# Reshaping a nanobody interface on a C40 family peptidase

The target was a C40 family peptidase from Actinomyces sp. HMSC065F11, possibly a single domain of the full protein.

Target sequence: GLVVRVYADLGKPLNVRTAHQIITQAGTPIDQSALQPGDLIGFATPGSGHYHHIGIYAGKDPGGNRLMIHAPNVGGHVEQVPLDTAYWLGMQWQAVRI

The site combined loops, strands and a short helical stretch, and the binder was a 120-residue nanobody.

Starting sequence: EVQLVESGGGLVQAGGSLRLSCAASGFTVSSYTMYWYRQAPGKEREWVAAISSSGGTGYADSVKGRFTISRDNSKNTVYLQMNSLKPEDTAVYYCNVLLNPNGRPPKNYWGQGTQVTVSS

A model of the two together, with the target as the first chain:
Amino acid sequence: GLVVRVYADLGKPLNVRTAHQIITQAGTPIDQSALQPGDLIGFATPGSGHYHHIGIYAGKDPGGNRLMIHAPNVGGHVEQVPLDTAYWLGMQWQAVRI
Amino acid sequence: EVQLVESGGGLVQAGGSLRLSCAASGFTVSSYTMYWYRQAPGKEREWVAAISSSGGTGYADSVKGRFTISRDNSKNTVYLQMNSLKPEDTAVYYCNVLLNPNGRPPKNYWGQGTQVTVSS
């Protein structure tokens, strides 16, 4: 969805399509403290080992809060949300850079 | 080698407090989201709290307002301060991190756990 379309539009088409494939097969793993805008963030239900959701790191707001762009529903609206909230912290996540 | 070692568990009366510690080695705790989970007998392991690399914190609804996660980067250690304990908090408490050792795939690391028992 969103991530595949964004990278295709940037001229960097991905060979993989699912959140799980992107996080486990594409790009280079990035330490969570070293995020840069454009890095991809994948989320897994704790203990599952399966990444079912992905977003794009969007940098920090003026207050220093880390922001992520994602589409919460298939075919739905893209939104920008804070990354370090209880909802996302209740999942396990990893970052990759393409 | 990555290791997580929990301590600080024990028997406590309802209303009491405990502070759990998770000493980490083989990676830097401030570079990753660090988690506490717990597992009561006959139940699935459940998320309790997390602290992100930026210092953001999150809590399960059942512990919000009573538990506080924190870390001491100089000791490479994560803490769980548990106040106003209830019998339903009785569980083995686990420290957890998800890392990319030598690239891929990501791997979960768990400590051996520390038992918390809250008596009425």

All structures and outcomes here were computed rather than measured, so real binding may differ. Numbering is sequential along each chain and follows no antibody scheme.

In the starting model, CDR1 lay against the target's Asp31 to Ser33 loop, and CDR2 reached its Arg66, Asp84 and Leu89. CDR3 covered target Pro29, Gln92 and Gln94, while framework Trp47 rested on target Leu89 and Gly90. Each step was compared with the baseline, the best design up to that point.

## Step 1: T33N

T33N, in CDR1, came out ahead in the prediction and became the baseline. Threonine had hydrogen-bonded to target Gln32 and Trp93, whereas asparagine packed against both. Binder Ser52 also gained contact with target Leu89, and binder Tyr35 lost its packing against target Met91. These contacts did not readily explain the gain.

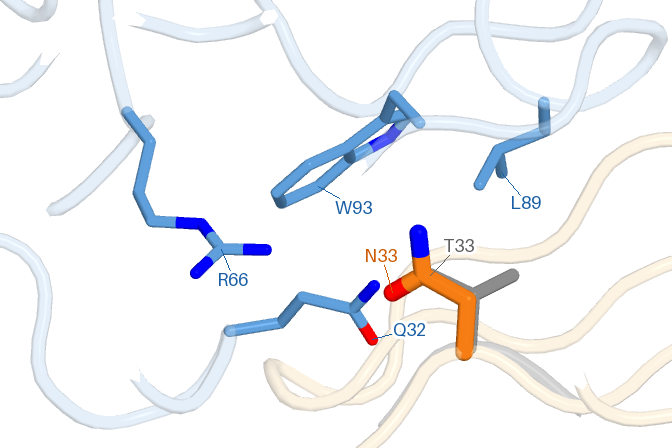
T33N, with the old side chain in gray, the new one in orange, and target Gln32, Arg66, Leu89 and Trp93 in blue. Here and below, any dashes link polar atoms that lie close in one sampled model; the discussion ignores those that don't recur across predictions.

## Step 2: N96Y

The CDR3 mutation N96Y came out behind and was dropped. Tyrosine kept the hydrogen bond to target Gln92 and added packing, but binder Tyr35 and Asn108 both lost their contacts with that glutamine. The ring may have crowded its neighbors, outweighing new hydrogen bonds elsewhere.

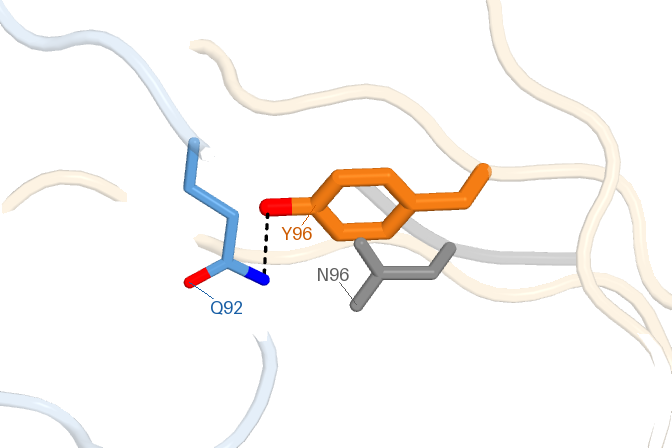
N96Y beside target Gln92.

## Step 3: S54T, N100S and P106N

Together, S54T in CDR2 and N100S and P106N in CDR3 came out ahead in the prediction, and all were carried forward. Thr54 preserved serine's contacts with target Arg66 and Asp84. Position 100 exchanged packing against target Pro29 for hydrogen bonds to target Asp31 and Gln94.

Pro106 had rested against target Tyr51; Asn106 instead bonded to the backbone of target Trp93 and used its own backbone to bond to target Gln94. Replacing proline frees a backbone NH, which may have suited this strand, although no mutation could be credited alone.

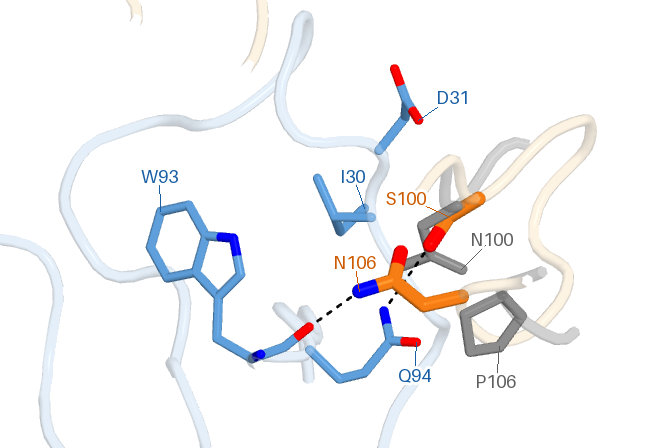
N100S and P106N near target Asp31, Trp93 and Gln94, with the old binder laid onto the new pose.

## Step 4: G56R

G56R, in CDR2, came out about level with the baseline and was not kept. Glycine had only grazed target Asp84 and Leu89. Arginine lay against Asp84 and hydrogen-bonded to target Asn65 and the Gly63 backbone, while binder Asn33 lost packing against target Gln32. The cost of ordering a long side chain may have offset the new bonds.

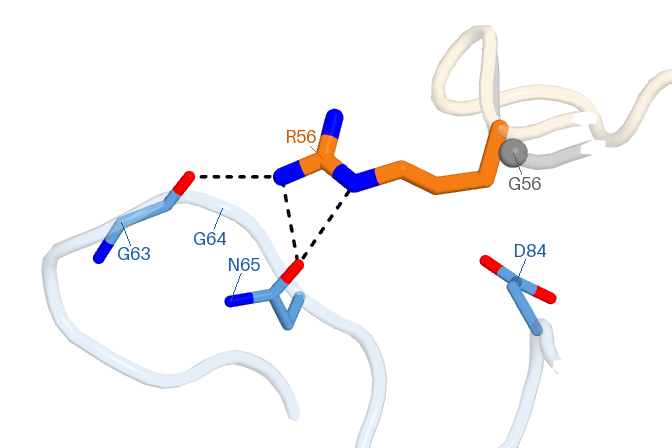
G56R with target Gly63, Gly64, Asn65 and Asp84.

## Step 5: N106T

With N106T in CDR3, the design came out behind, so Asn106 stayed. Threonine retained the contacts with target Gln94 and added a hydrogen bond there, but lost the bond to the target's Trp93 backbone. Asparagine's longer reach probably suited that strand better.

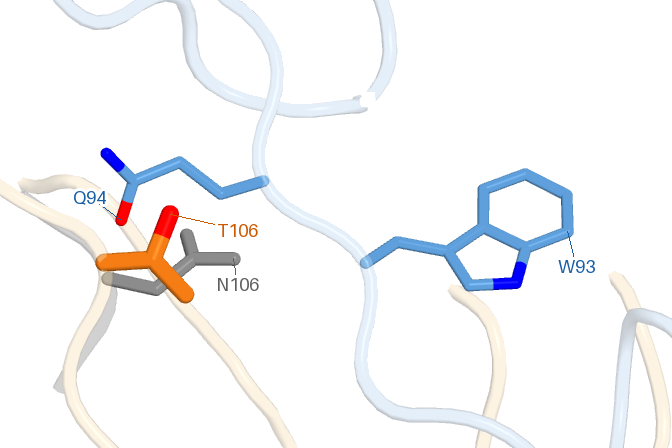
N106T alongside target Trp93 and Gln94.

## Step 6: N33S, G103S and N108D

Combining N33S in CDR1 with G103S and N108D in CDR3 put the design far behind in the prediction. It could not be placed reliably on the target and was discarded. In the baseline, Asn33 had engaged target Gln32, Arg66 and Trp93, Asn108 had bonded to target Gln92, and Gly103 had brushed target Pro29. Any of the mutations could have been responsible.

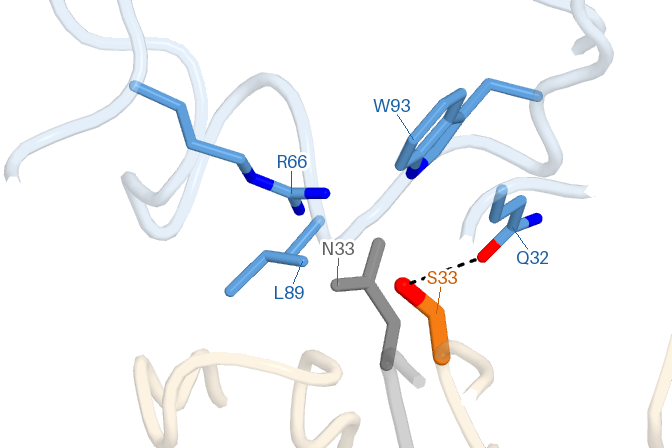
N33S with target Gln32, Arg66, Leu89 and Trp93.

## Step 7: S31H

S31H, in CDR1, came out far behind and was set aside. Serine had made only glancing contact with target Gln32 and Ser33, and histidine merely skimmed the latter. The losses appeared elsewhere, as binder Tyr32 and Leu98 stopped packing against target Gln32 and Gln92, respectively. The larger side chain may have disturbed how the loops were seated.

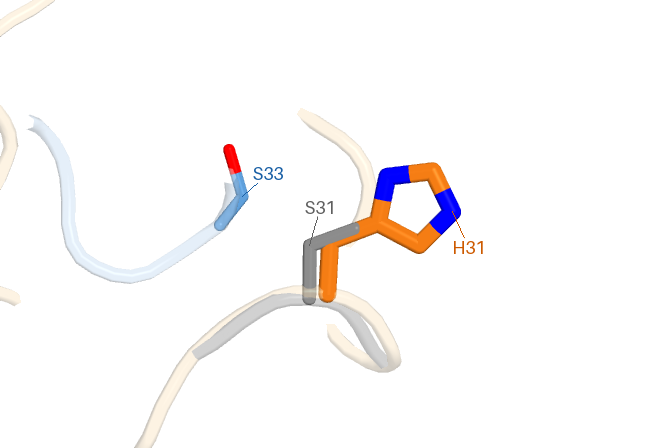
S31H next to target Ser33.

## Step 8: S31T, S100A and N108T

The design carrying S31T in CDR1 and S100A and N108T in CDR3 came out behind, leaving the baseline unchanged. Position 31 remained peripheral. Ala100 kept its contacts with target Asp31 but lacked the hydroxyl to bond to target Gln94, and Thr108 gave up the bond to target Gln92. Those missing bonds offered a plausible explanation, though their effects could not be separated.

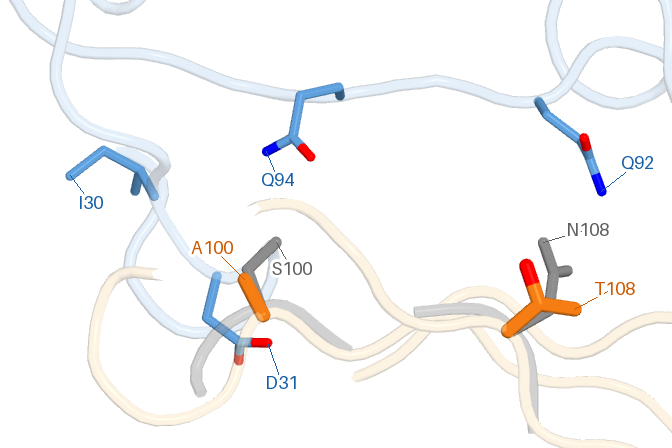
S100A and N108T with target Asp31, Gln92 and Gln94.

## Step 9: Y32N

Y32N, in CDR1, fell far behind in the prediction and was rejected. Tyrosine had hydrogen-bonded to target Asp31 and stretched along Asp31, Gln32 and Ser33 of that loop. With asparagine, no dependable binding arrangement emerged. That a single mutation did this suggested the aromatic side chain was an anchor that a small amide could not replace.

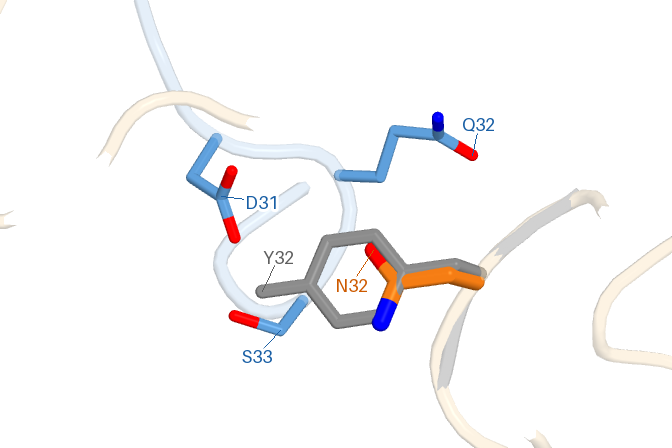
Y32N near target Asp31, Gln32 and Ser33, with the variant laid onto the earlier pose.

## Step 10: P105T

The CDR3 mutation P105T came out far behind, and proline was retained. Its ring had rested on target Pro29, whereas threonine found no lasting partner. Neighboring binder Asn106 gained a bond to target Gln94 but lost the one to the target's Trp93 backbone. Proline probably both supplied packing and held the loop in shape.

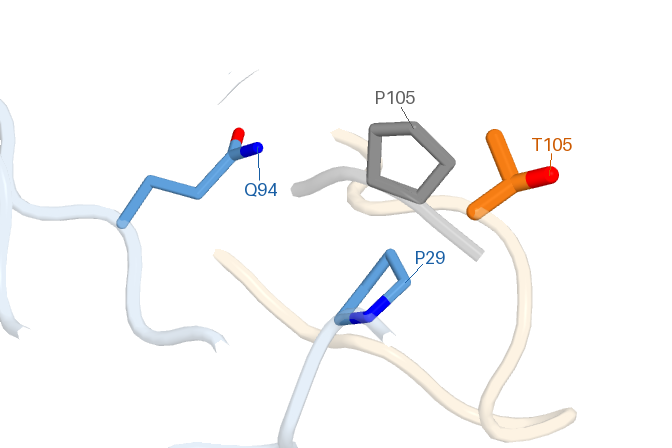
P105T with target Pro29 and Gln94.

## Step 11: G58F

G58F, in CDR2, came out far behind in the prediction and was dropped. Where glycine had scarcely met target Ala86 and Leu89, phenylalanine pressed against both, as well as target Asp84 and Thr85. The nanobody shifted and, despite some new contacts, lost the bonds from its Ser52 to target Asp84 and its Asn33 to target Arg66. There was apparently too little room for a ring in the original arrangement.

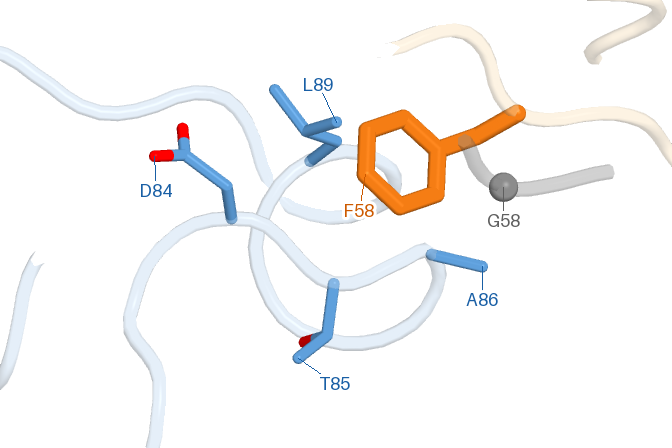
G58F against target Asp84, Thr85, Ala86 and Leu89.

## Step 12: Y32L, S100K and R104I

Y32L in CDR1, with S100K and R104I in CDR3, left the design far behind, and none was kept. The modelled complex was too uncertain to read. Leucine removed the ring and hydroxyl that had met the target's Asp31 loop, and lysine replaced a small residue spanning target Asp31 and Gln94. Arg104 had only brushed target Pro29. Losing Tyr32 was a likely contributor, given step 9.

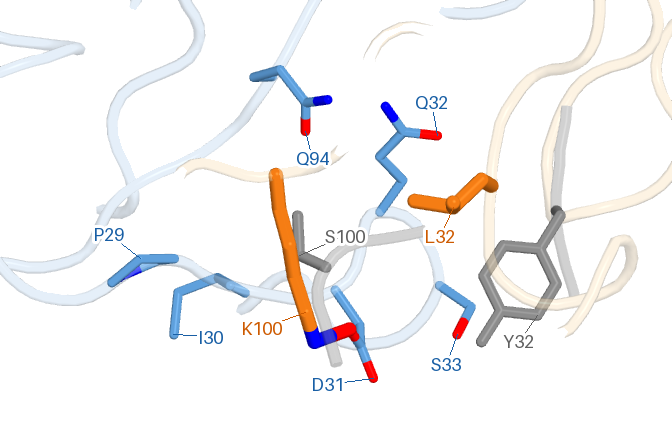
S100K and Y32L with the target's Pro29 to Ser33 stretch and Gln94.

## Step 13: S52R, G103L and P105H

The combination of S52R in CDR2 with G103L and P105H in CDR3 came out far behind and was discarded. It yielded no trustworthy placement. Ser52 had bonded to target Asp84, while Pro105 and, marginally, Gly103 had touched target Pro29. Arginine can pair with aspartate, but each mutation added bulk that may not have fitted.

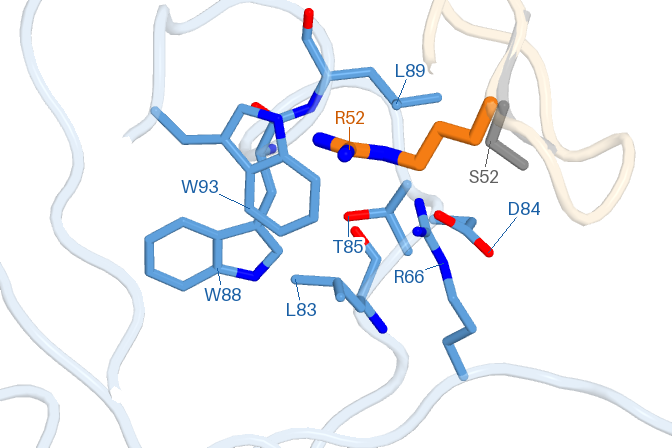
S52R near target Arg66, Asp84 and Leu89, with the variant laid onto the earlier pose.

## Step 14: T54A, G58Y and Y59S

Mutating CDR2 with T54A, G58Y and Y59S put the design far behind in the prediction, so the baseline stood. Ala54 lost the hydrogen bond to target Asp84, and position 59 lost its faint contact with target Ala86. Tyr58 bonded to the Asp84 backbone and packed where phenylalanine had, and the nanobody again moved. This echoed step 11, although the other mutations may have contributed.

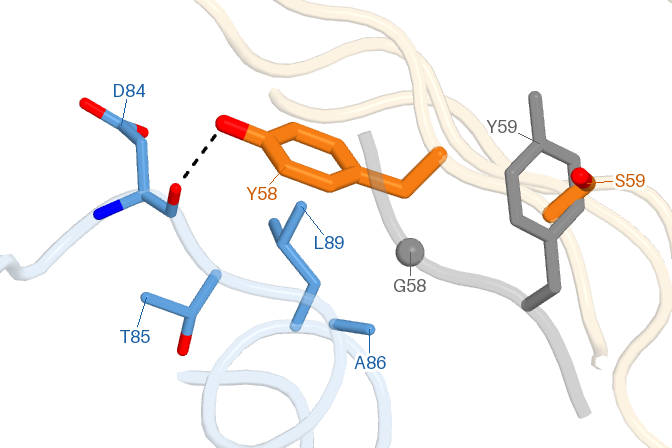
G58Y and Y59S with target Asp84, Thr85, Ala86 and Leu89.

## Step 15: T54V

T54V, in CDR2, came out far behind and was not adopted. Valine has nearly threonine's shape, with a methyl in place of the hydroxyl. It still packed against target Arg66 and touched target Asp84, but could not hydrogen-bond to the carboxylate. With no other contacts changed, this pointed to the hydroxyl as the important feature.

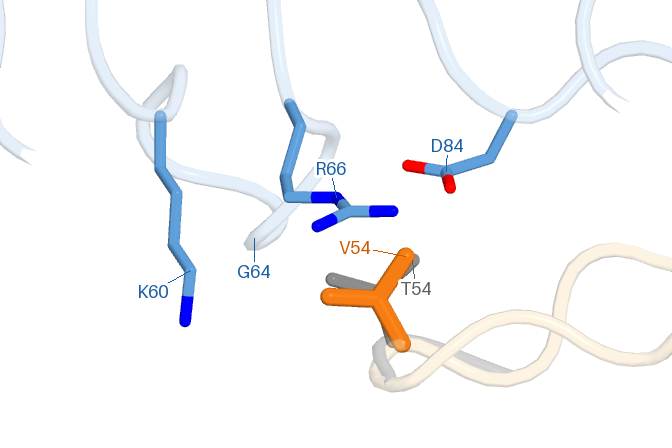
T54V among target Lys60, Gly64, Arg66 and Asp84.

## Step 16: N33T, G56A and P101L

With N33T, G56A and P101L, one in each CDR, the design came out far behind and was abandoned. Thr33 bonded to target Gln32 but lacked asparagine's contacts with target Arg66 and Trp93. Ala56 gained packing against target Asp84, and position 101 had no consistent partner before or after. Binder Ser100 also lost its backbone bond to target Asp31. Reversing step 1 probably explained part of the decline.

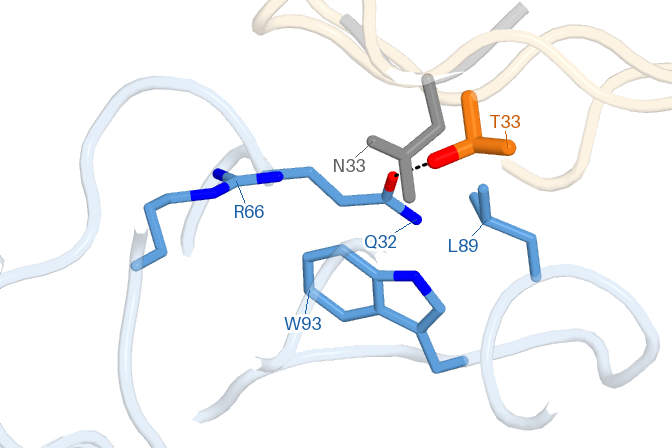
N33T with target Gln32, Arg66, Leu89 and Trp93.

## Step 17: S53D

S53D, in CDR2, came out ahead in the prediction and became the baseline. Serine had hardly reached target Arg66, whereas aspartate formed salt bridges with both it and target Lys60. Binder Tyr35 and Tyr37 gained hydrogen bonds to target Trp93 and Gln92, respectively. Complementing the basic patch apparently outweighed losses in CDR1, including Asn33's bond to target Arg66.

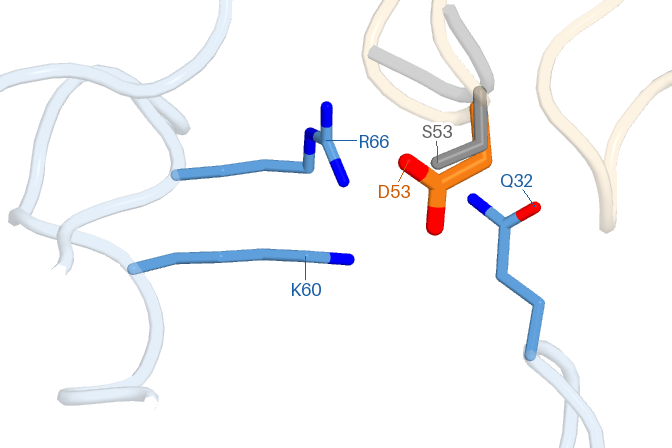
S53D with target Gln32, Lys60 and Arg66.

## Step 18: S52F

The CDR2 mutation S52F came out far behind, and serine stayed. Its hydroxyl had bonded to target Asp84; with phenylalanine, the nanobody had no convincing position on the target. As with arginine in step 13, a large side chain may not have fitted a space suited to a small polar one.

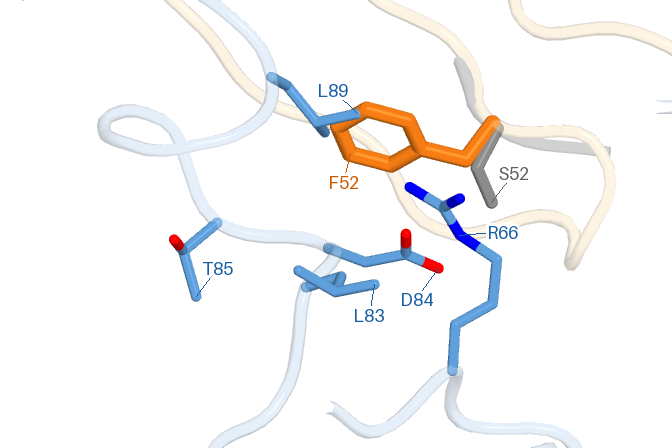
S52F near target Arg66, Asp84 and Leu89, with the variant laid onto the earlier pose.

## The resulting design: T33N, S53D, S54T, N100S and P106N

The best design was that of step 17, which also carried the mutations of steps 1 and 3. It came out far ahead of the starting nanobody in the prediction, with a confidently modelled interface.

Final sequence: EVQLVESGGGLVQAGGSLRLSCAASGFTVSSYNMYWYRQAPGKEREWVAAISDTGGTGYADSVKGRFTISRDNSKNTVYLQMNSLKPEDTAVYYCNVLLSPNGRPNKNYWGQGTQVTVSS

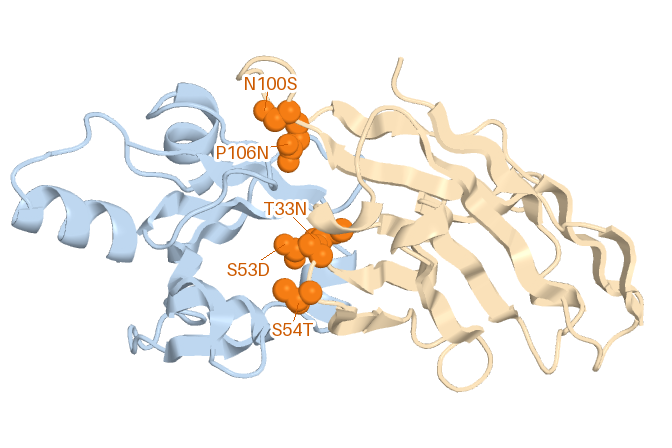
The whole final complex, with the target in pale blue, the binder in pale orange and the side chains that differ from the start as orange spheres.

## What this target wants from a binder

In CDR2, the predictions favored small hydroxyl-bearing residues, Ser52 and Thr54, facing target Asp84, and an acidic residue at 53 facing target Lys60 and Arg66. In CDR1, they favored Tyr32 along the target's Asp31 to Ser33 loop, flanked by a small serine at 31 and asparagine at 33.

In CDR3, the preferred arrangement placed Pro105 on target Pro29 and Asn106 along target Trp93 and Gln94. Ser100 met target Asp31 and Asn108 met target Gln92, though neither position was tested alone. Binder Trp47 and Ala50 covered target Leu89, and binder Leu98 lay against target Gln92 and Trp93, but these were never varied.

The predictions disfavored bulk at binder positions 31, 52, 58 and 96, and the loss of Tyr32, Pro105 or the hydroxyl at 54. Extra contacts alone were not enough, as positions 56 and 58 showed. The favored mutations were compact polar or charged side chains that suited their partners without displacing the nanobody.